Tuning a minibinder against SufE

Near the end of a helix in SufE, a bacterial Fe-S metabolism protein, sits a glutamate that our starting binder meets with both charged and aromatic side chains. The surface around it is largely helical and rich in acidic residues, with some arginines and hydrophobic side chains mixed in. The binder is a 70-residue minibinder.

The target sequence: METVNERIDQIVEEFVDLDGREKLELLLDFANRLPPLSADYLAKKENEDRRVHECQTSVFLWPEITDGSMQLVAEVAEEAPTVKGFVAILSEAVASRPQTEAQELPDDLLEKMGLADVLGMLRSRGLRAIVSRVRRELIDAE

The starting binder: MSEEQRERLRRFVEAGKYLAENNEKYKKIYAAFQKWLDEGEGPDDFQEQRAIRFIRKYKKSREKFPDLLQ

Structure prediction before any mutation:
Amino acid sequence: METVNERIDQIVEEFVDLDGREKLELLLDFANRLPPLSADYLAKKENEDRRVHECQTSVFLWPEITDGSMQLVAEVAEEAPTVKGFVAILSEAVASRPQTEAQELPDDLLEKMGLADVLGMLRSRGLRAIVSRVRRELIDAE
Amino acid sequence: MSEEQRERLRRFVEAGKYLAENNEKYKKIYAAFQKWLDEGEGPDDFQEQRAIRFIRKYKKSREKFPDLLQ
Repeated sequence: METVNERIDQIVEEFVDLDGREKLELLLDFANRLPPLSADYLAKKENEDRRVHECQTSVFLWPEITDGSMQLVAEVAEEAPTVKGFVAILSEAVASRPQTEAQELPDDLLEKMGLADVLGMLRSRGLRAIVSRVRRELIDAE
Repeated sequence: MSEEQRERLRRFVEAGKYLAENNEKYKKIYAAFQKWLDEGEGPDDFQEQRAIRFIRKYKKSREKFPDLLQ
């Protein structure tokens, strides 16, 4: 029902009025909802190069299309809950939406949420790389 | 939609109404849940989780709608 763009706008709205500590707390709430990998994806992790090498944090991504609908499966290191929360937001934003909406993921999502000032330069660069990779792979998936 | 799902949706409409009476920014989410109830469609999971975050934010709404927080 809600498009990817509408979901993103609503999440951004939740973040923009929060101070830095409040933004981090909201990210932790999202992080707690990212499901652990199933046995199938643990096996894929061992046999596929799905790590986002641009990130210092251990992040593995499976942006996938099933019957024309998007899904983002991911694993993020437990010691990096802010990164995990951000990835969880991406997963929820695209969940079950048509592949054609992959283009609606903004390259500047981190900035729209006001997170660039909160997370610092290196962390922000990694998160931008994650968004770009998820967007590109969902657009290009067959 | 199951009767259990419909009853939970009615509770979200009540919560949305309560929040919207206290802050105009919640009018849109209240309207969305009312529309789903009227149309008999299942709740959008994304919007359900967003409503839960709003209910959890305030002590009075947490106390009034604990059933929606699990």

That glutamate is the target's E14. The binder faces it with helix 3, where R50 and R53 form salt bridges to it and F54 rests against it. Each step below mutates the reference, meaning the best design so far, and is judged against it. All structures and outcomes here are a model's predictions, and none has been tested by experiment.

Problem: The binder's R50, in helix 3, lies against the target's Q10 and forms salt bridges with its E13 and E14. Does R50->K weaken or strengthen predicted binding?

Solution: It weakens it greatly, and the reference stays. The model can no longer place the binder with confidence. Lysine keeps the charge, so this design may depend on arginine's longer reach or its broader hydrogen-bonding tip.

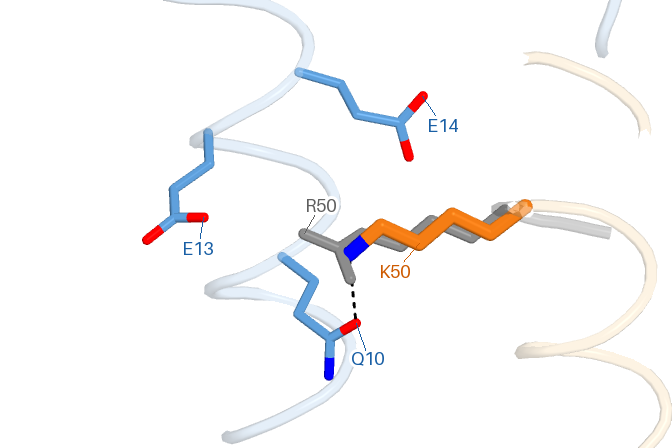
R50->K beside the target's Q10, E13 and E14, with the old side chain gray, the new one orange and target residues blue. These views use one predicted model apiece and draw its polar contacts as dashes; the discussion ignores those that don't recur across predictions.

Problem: Further along helix 3, the binder's K57 has no lasting contact with the target. Does K57->M make this a better binder in the model?

Solution: No, a much worse one, with no reliable docking, so we discard it. The lysine has no steady interaction to lose, and the contacts do not explain the drop.

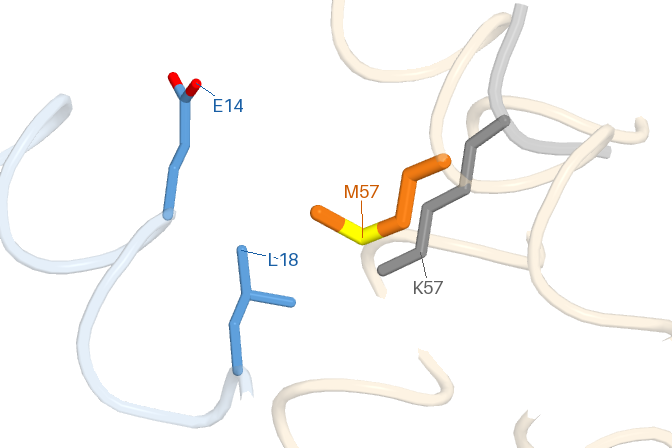
K57->M with the target's E14 and L18.

Problem: The binder's Q47, early in helix 3, touches the target's E2 and hydrogen bonds to its Q10. What is the impact of Q47->N on predicted binding strength?

Solution: Predicted strength decreases sharply, and the binder's position becomes uncertain. Asparagine offers the same amide on a side chain one carbon shorter, which may leave it out of reach of its partners. The reference is unchanged.

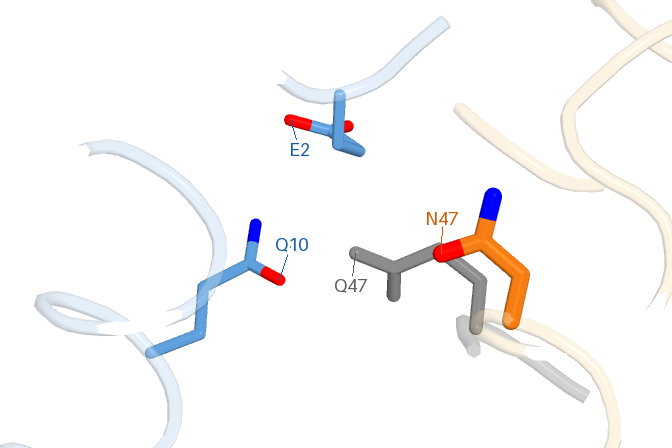
Q47->N, overlaid on the earlier design's pose, with the target's E2 and Q10.

Problem: In the loop before helix 3, the binder's D44 forms a salt bridge with the target's R7. In which direction does D44->S push predicted binding?

Solution: Upward, and this becomes the reference. S44 gives up the salt bridge, but it touches the target's M1 and hydrogen bonds to its E2, which the binder's F46 now contacts too. A small neutral hydroxyl is probably an easier neighbour for that glutamate than another negative charge.

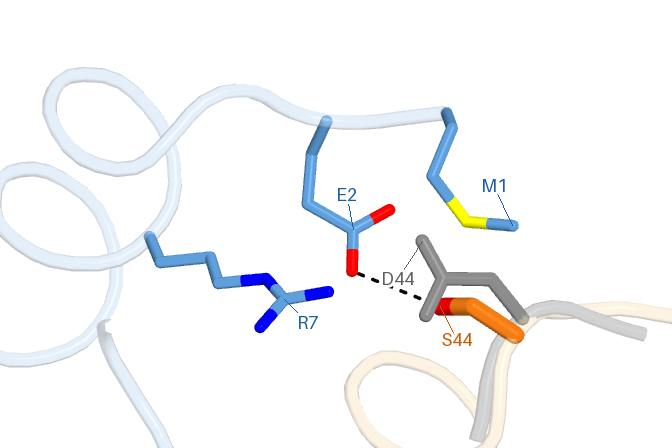
D44->S with the target's M1, E2 and R7.

Problem: The binder's Y30, in helix 2, makes no regular target contact, while its Q47 engages the target's E2 and Q10. Is Y30->A/Q47->N expected to enhance or reduce affinity?

Solution: It is expected to reduce it greatly, and we keep neither mutation. No convincing complex forms. Q47->N has already failed alone, making it a suspect, but this step cannot separate the two.

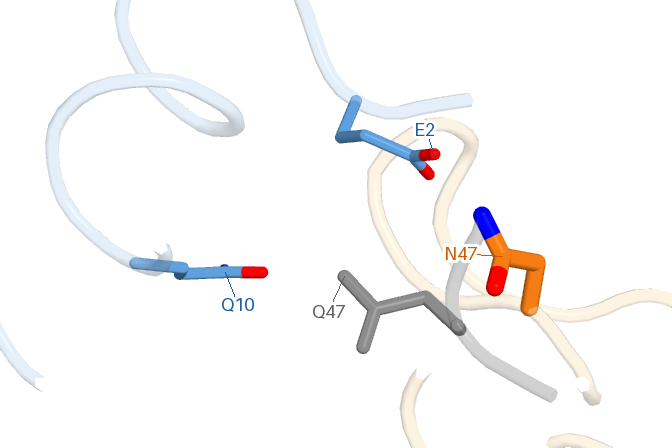
Q47->N, overlaid on the earlier design's pose, near the target's E2 and Q10.

Problem: In helix 3, the binder's F54 rests on the target's E14, and its K57 has no steady partner. Quick sanity check on F54->A/K57->M: predicted gain, loss or wash?

Solution: A large gain, and both mutations enter the reference. A54 makes no lasting contact, while M57 settles against the target's L18 and L26. Elsewhere, the binder's N23 hydrogen bonds to the target's D17, and the binder's K25 touches that aspartate and bonds to the backbone of the target's E14.

Methionine suits a patch of leucines, yet K57->M alone is harmful in the starting design. Perhaps removing the bulky phenylalanine lets the binder sit so that methionine can reach the patch, although S44 has also arrived in the meantime.

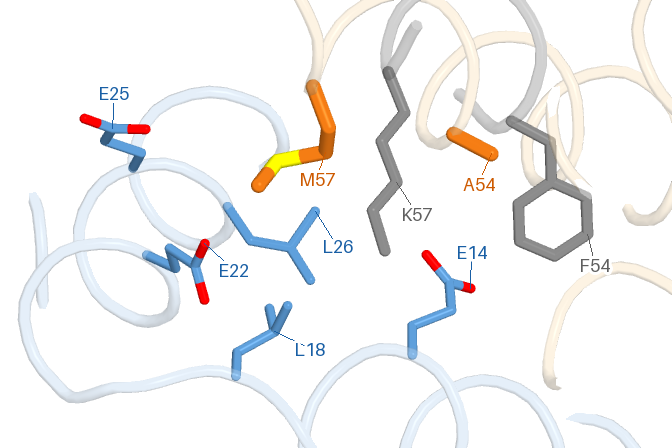
F54->A/K57->M with the target's E14, L18, E22, E25 and L26.

Problem: The binder's Q47 now hydrogen bonds to the target's E2 and Q10. Its R50 bonds to the target's Q10, leans on E14 and forms a salt bridge with E13. Does Q47->N/R50->K weaken or strengthen modelled binding?

Solution: It weakens it severely, leaving no trustworthy placement, and the reference holds. Both mutations shorten side chains that meet the target's Q10, which may undo that part of the polar network.

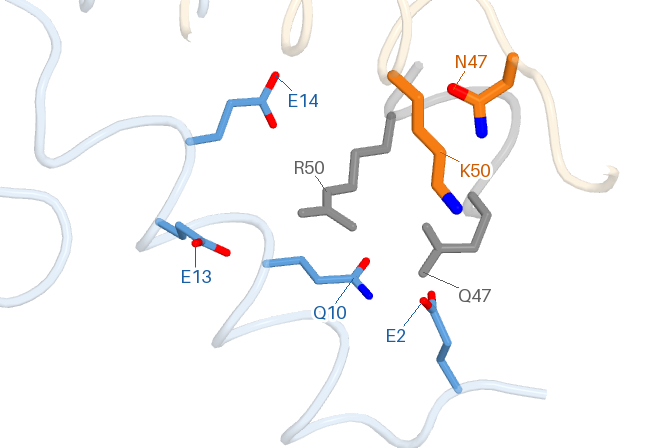
Q47->N/R50->K with the target's E2, Q10, E13 and E14.

Problem: The binder's Q49, in helix 3, lies along the target's R33 and hydrogen bonds to it. Is Q49->R predicted to make a better binder?

Solution: No, a far worse one, which we drop. R49 only grazes the target's E92. The binder's R50 gains a salt bridge to the target's E14, but its N23 and K25 lose their new hydrogen bonds, and its R56 ends up near the target's R33, positive beside positive. Replacing that arginine's neutral partner with a like charge probably shifts the interface.

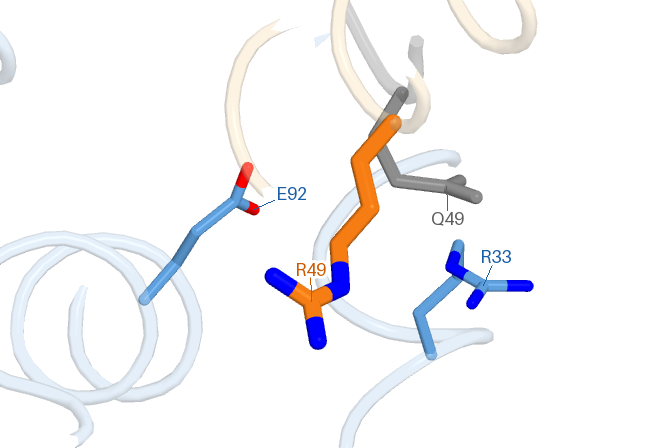
Q49->R with the target's R33 and E92.

Problem: The binder's Y26, in helix 2, has no consistent target contact, while its Q47 bonds to the target's E2 and Q10. What does Y26->H/Q47->N do to computed binding strength?

Solution: Computed strength decreases steeply, the docking is uncertain, and the reference stays. The result matches the other designs carrying N47, so it says little about histidine at position 26.

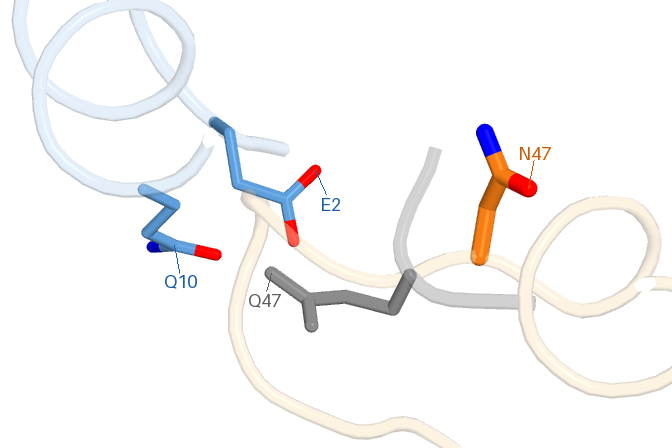
Q47->N, superimposed on the earlier design's pose, with the target's E2 and Q10.

Problem: The binder's Q49 partners the target's R33, and its R50 spans the target's Q10, E13 and E14. Which way does Q49->E/R50->K push predicted binding?

Solution: Far downward, so neither is kept. E49 forms a salt bridge with the target's R33 but also comes close to its negative D29. K50 still touches the target's Q10 and E14, without the hydrogen bond or salt bridge, and the binder's N23 and K25 lose hydrogen bonds as well. Repulsion may cancel the benefit of the new ion pair, though either mutation could contribute to the loss.

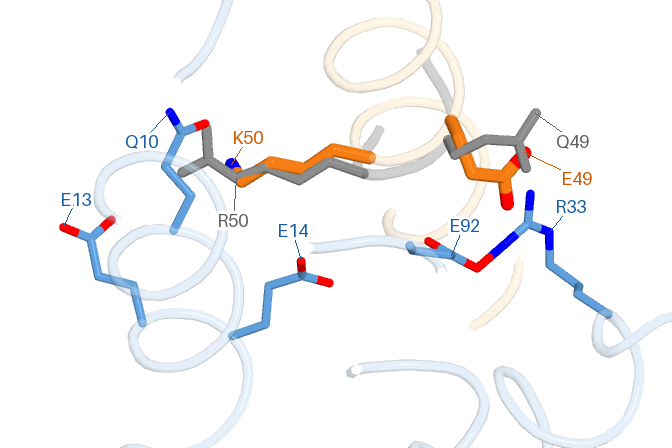
Q49->E/R50->K with the target's Q10, E13, E14, R33 and E92.

Problem: The binder's R50 still meets the target's Q10, E13 and E14. In the current reference, is R50->K alone expected to enhance or reduce affinity?

Solution: It is expected to do neither, and the reference keeps arginine. K50 retains a hydrogen bond to the target's Q10, while the salt bridge disappears, as do hydrogen bonds from the binder's N23 and K25. The improved interface apparently absorbs a change that the starting design cannot. This also implicates Q47->N and Q49->E in their failed pairings with R50->K, whether alone or through the combination.

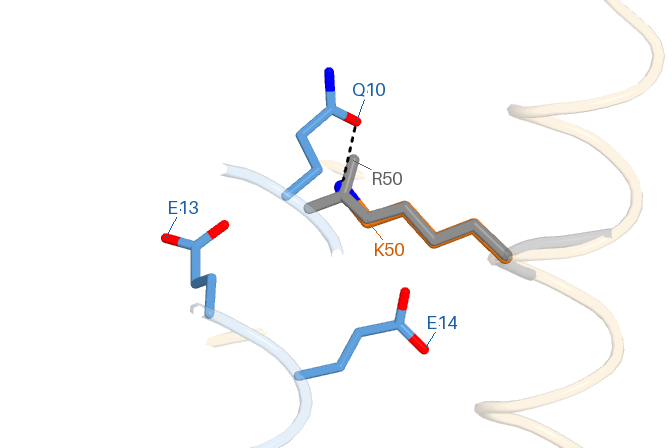
R50->K with the target's Q10, E13 and E14.

Problem: The binder's N23, in a loop, hydrogen bonds to the target's D17. Its K25, in helix 2, forms a salt bridge with the same aspartate and bonds to the target's backbone at E14. Is N23->D/K25->L a predicted gain, loss or wash?

Solution: A large loss, and we set it aside. Neither new residue holds on to the target, and the binder's R53 and K64 come near the target's like-charged R33 and R21, respectively. The likely cause is that an acidic partner is now offered another acid and a hydrocarbon in place of hydrogen bond donors. Each mutation's share is unknown.

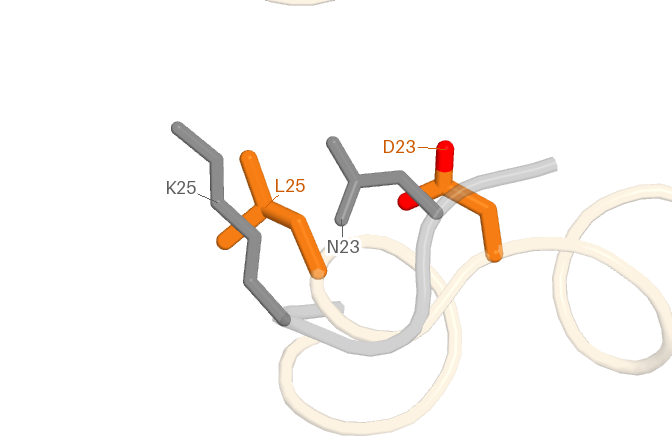
N23->D/K25->L, with the old binder overlaid on the new pose and no target residue near enough to draw.

Problem: The binder's Y30, in helix 2, still has no steady partner on the target. Does Y30->A alone weaken or strengthen predicted binding?

Solution: Neither; it is about steady, and the reference keeps tyrosine. A30 makes no lasting contact either, and a new salt bridge from the binder's D45 to the target's R33 brings no clear benefit. This points again to Q47->N in the earlier Y30->A/Q47->N step, though the reference has changed since.

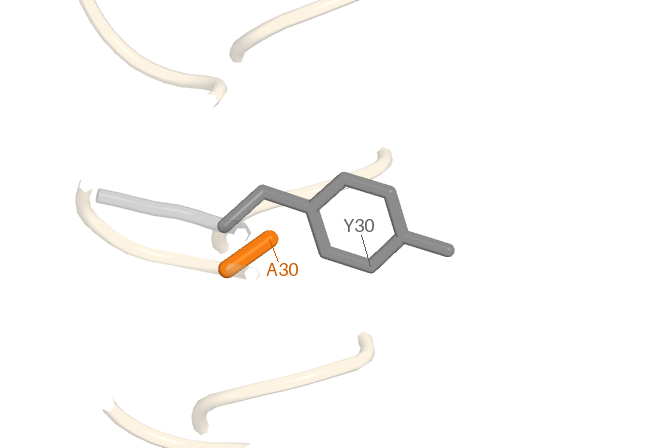
Y30->A, with no target residue close enough to show.

Problem: The binder's G16 is in helix 1 and its P43 is in the loop before helix 3. Neither regularly touches the target. Does G16->L/P43->M make a better binder in the model?

Solution: Yes, it does, and both join the reference. The new side chains make no steady target contact. The binder's K25 now presses on the target's E14, and its R53 on the target's D29, though near the positive R33. The binder's N23 loses its bond to the target's D17, and its F46 leaves the target's E92.

These mixed changes do not explain the gain. Leucine favors a helix more than glycine does, and replacing proline frees the backbone, so the effect may come through the binder's own shape. Neither mutation can be credited alone.

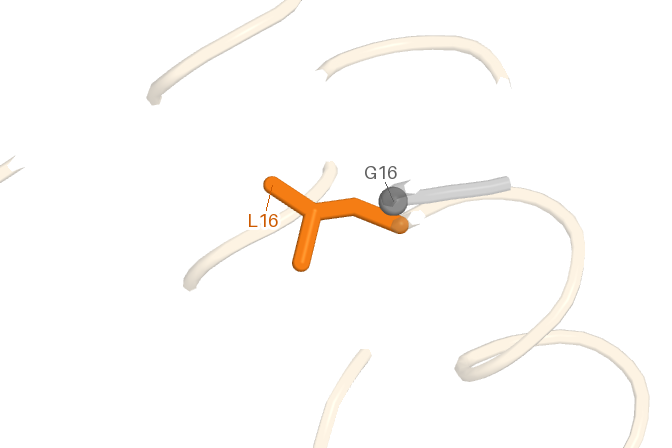
G16->L, with no target residue close enough to show.

Problem: In helix 3, the binder's F46 nestles among the target's E2, R7, Q10 and I11, and its R56 forms a salt bridge with the target's D29. What is the impact of F46->M/R56->K on predicted binding strength?

Solution: Predicted strength decreases greatly, with no dependable binding arrangement, and the reference stands. Both swaps look conservative, but each trades a broad, flat group for a narrower one, so shape may matter at one or both positions.

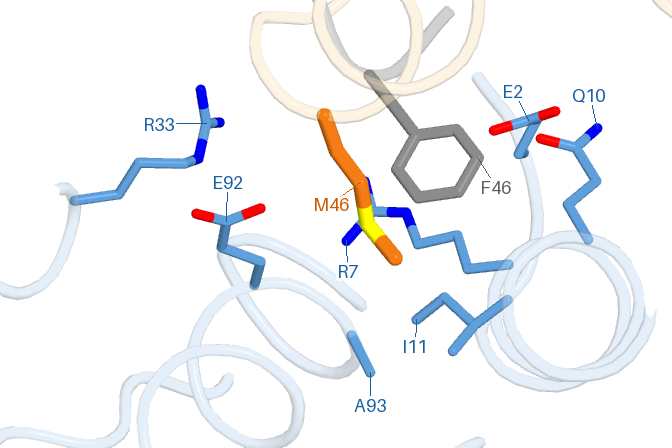
F46->M with target residues including E2, R7, Q10 and I11.

Problem: The binder's M57, in helix 3, rests against the target's L18. In which direction does M57->K push computed binding?

Solution: Downward, so methionine stays. K57 only brushes the target's L18, the binder's K25 loses its contacts with the target's E14, and its K28 loses a salt bridge to the target's E13. This reversal shows that methionine itself helps in the present design, probably because a nonpolar tip suits leucine. Its failure in the starting design suggests that the benefit depends on its surroundings.

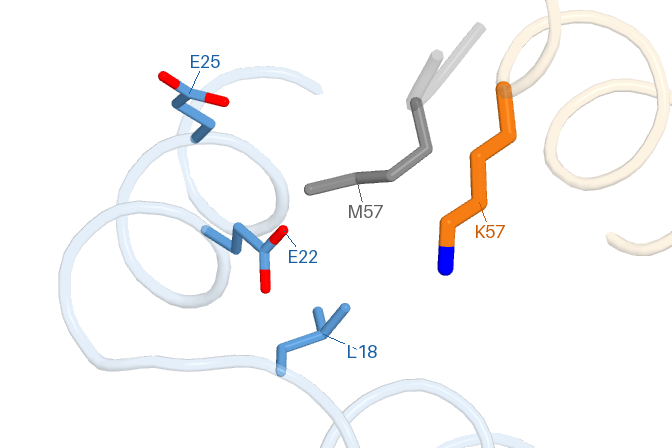
M57->K with the target's L18, E22 and E25.

Problem: The binder's R50 engages the target's Q10, E13 and E14. One helical turn away, its R53 forms salt bridges with the target's E14 and E92 and lies across L26, D29 and F30 there. Is R50->D/R53->V expected to enhance or reduce affinity?

Solution: It is expected to reduce it greatly, and neither mutation is kept. The binder docks differently: D50 meets the target's A80, P81 and T82 and pairs with its R123, while V53 touches the target's L24. Losing both positive charges and adding a negative one probably makes the original acidic site a poor match.

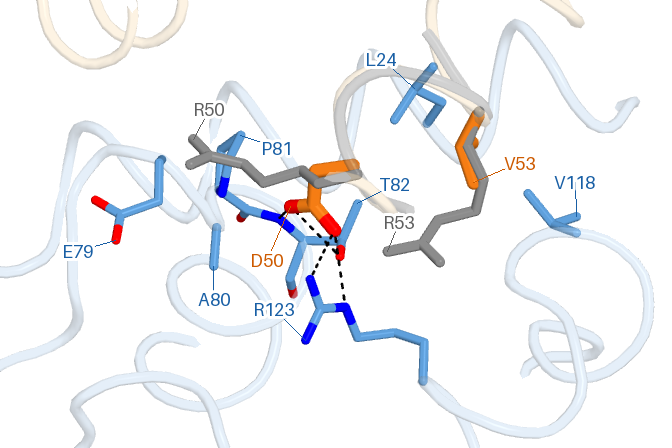
R50->D/R53->V, with the old binder overlaid on the new pose, near target residues including L24, A80, P81, T82 and R123.

The best design carries G16->L/P43->M/D44->S/F54->A/K57->M. It is predicted to bind far better than the start, and its interface is modelled with confidence.

The final binder: MSEEQRERLRRFVEALKYLAENNEKYKKIYAAFQKWLDEGEGMSDFQEQRAIRAIRMYKKSREKFPDLLQ

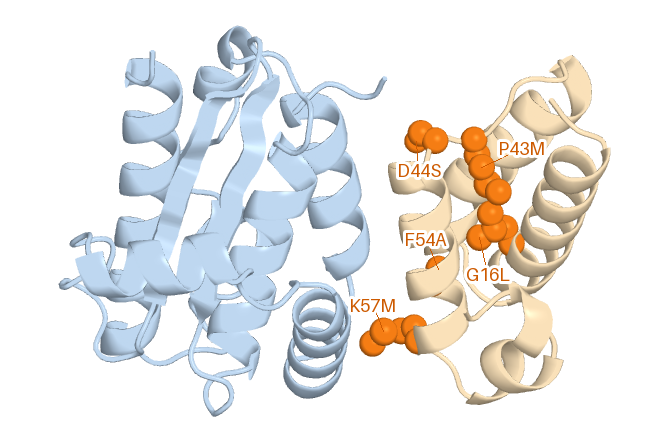
The final complex, with the target pale blue, the binder pale orange and side chains that differ from the start as orange spheres.

The predictions favor a binder whose helix 3 presents positive charge to SufE's acidic surface: R50 to the target's E13, R53 to its E14 and E92, and R56 to its D29. Lysine at binder position 50 is tolerated only in an already improved design. From helix 2, the binder's K25 bonds to the target's backbone at E14 and V16, and its K28 pairs with the target's E13.

Around those charges, the predictions favor neutral polar side chains on the binder: a small serine at 44 for the target's E2, a full-length glutamine at 47 for its E2 and Q10, and a glutamine at 49 for its R33. Hydrophobic contacts flank the charged stretch, with the binder's F46 by the target's I11, and its M57, accompanied by a small A54, on the target's L18. The binder's L16 and M43 help as a pair, apparently indirectly.

They disfavor shortening the binder's Q47, putting arginine at 49, and adding M57 to the starting design by itself. On the evidence of paired mutations, they also warn against glutamate at 49, replacing F46 and R56 together, removing the donors at 23 and 25, and stripping the positive charge from 50 and 53.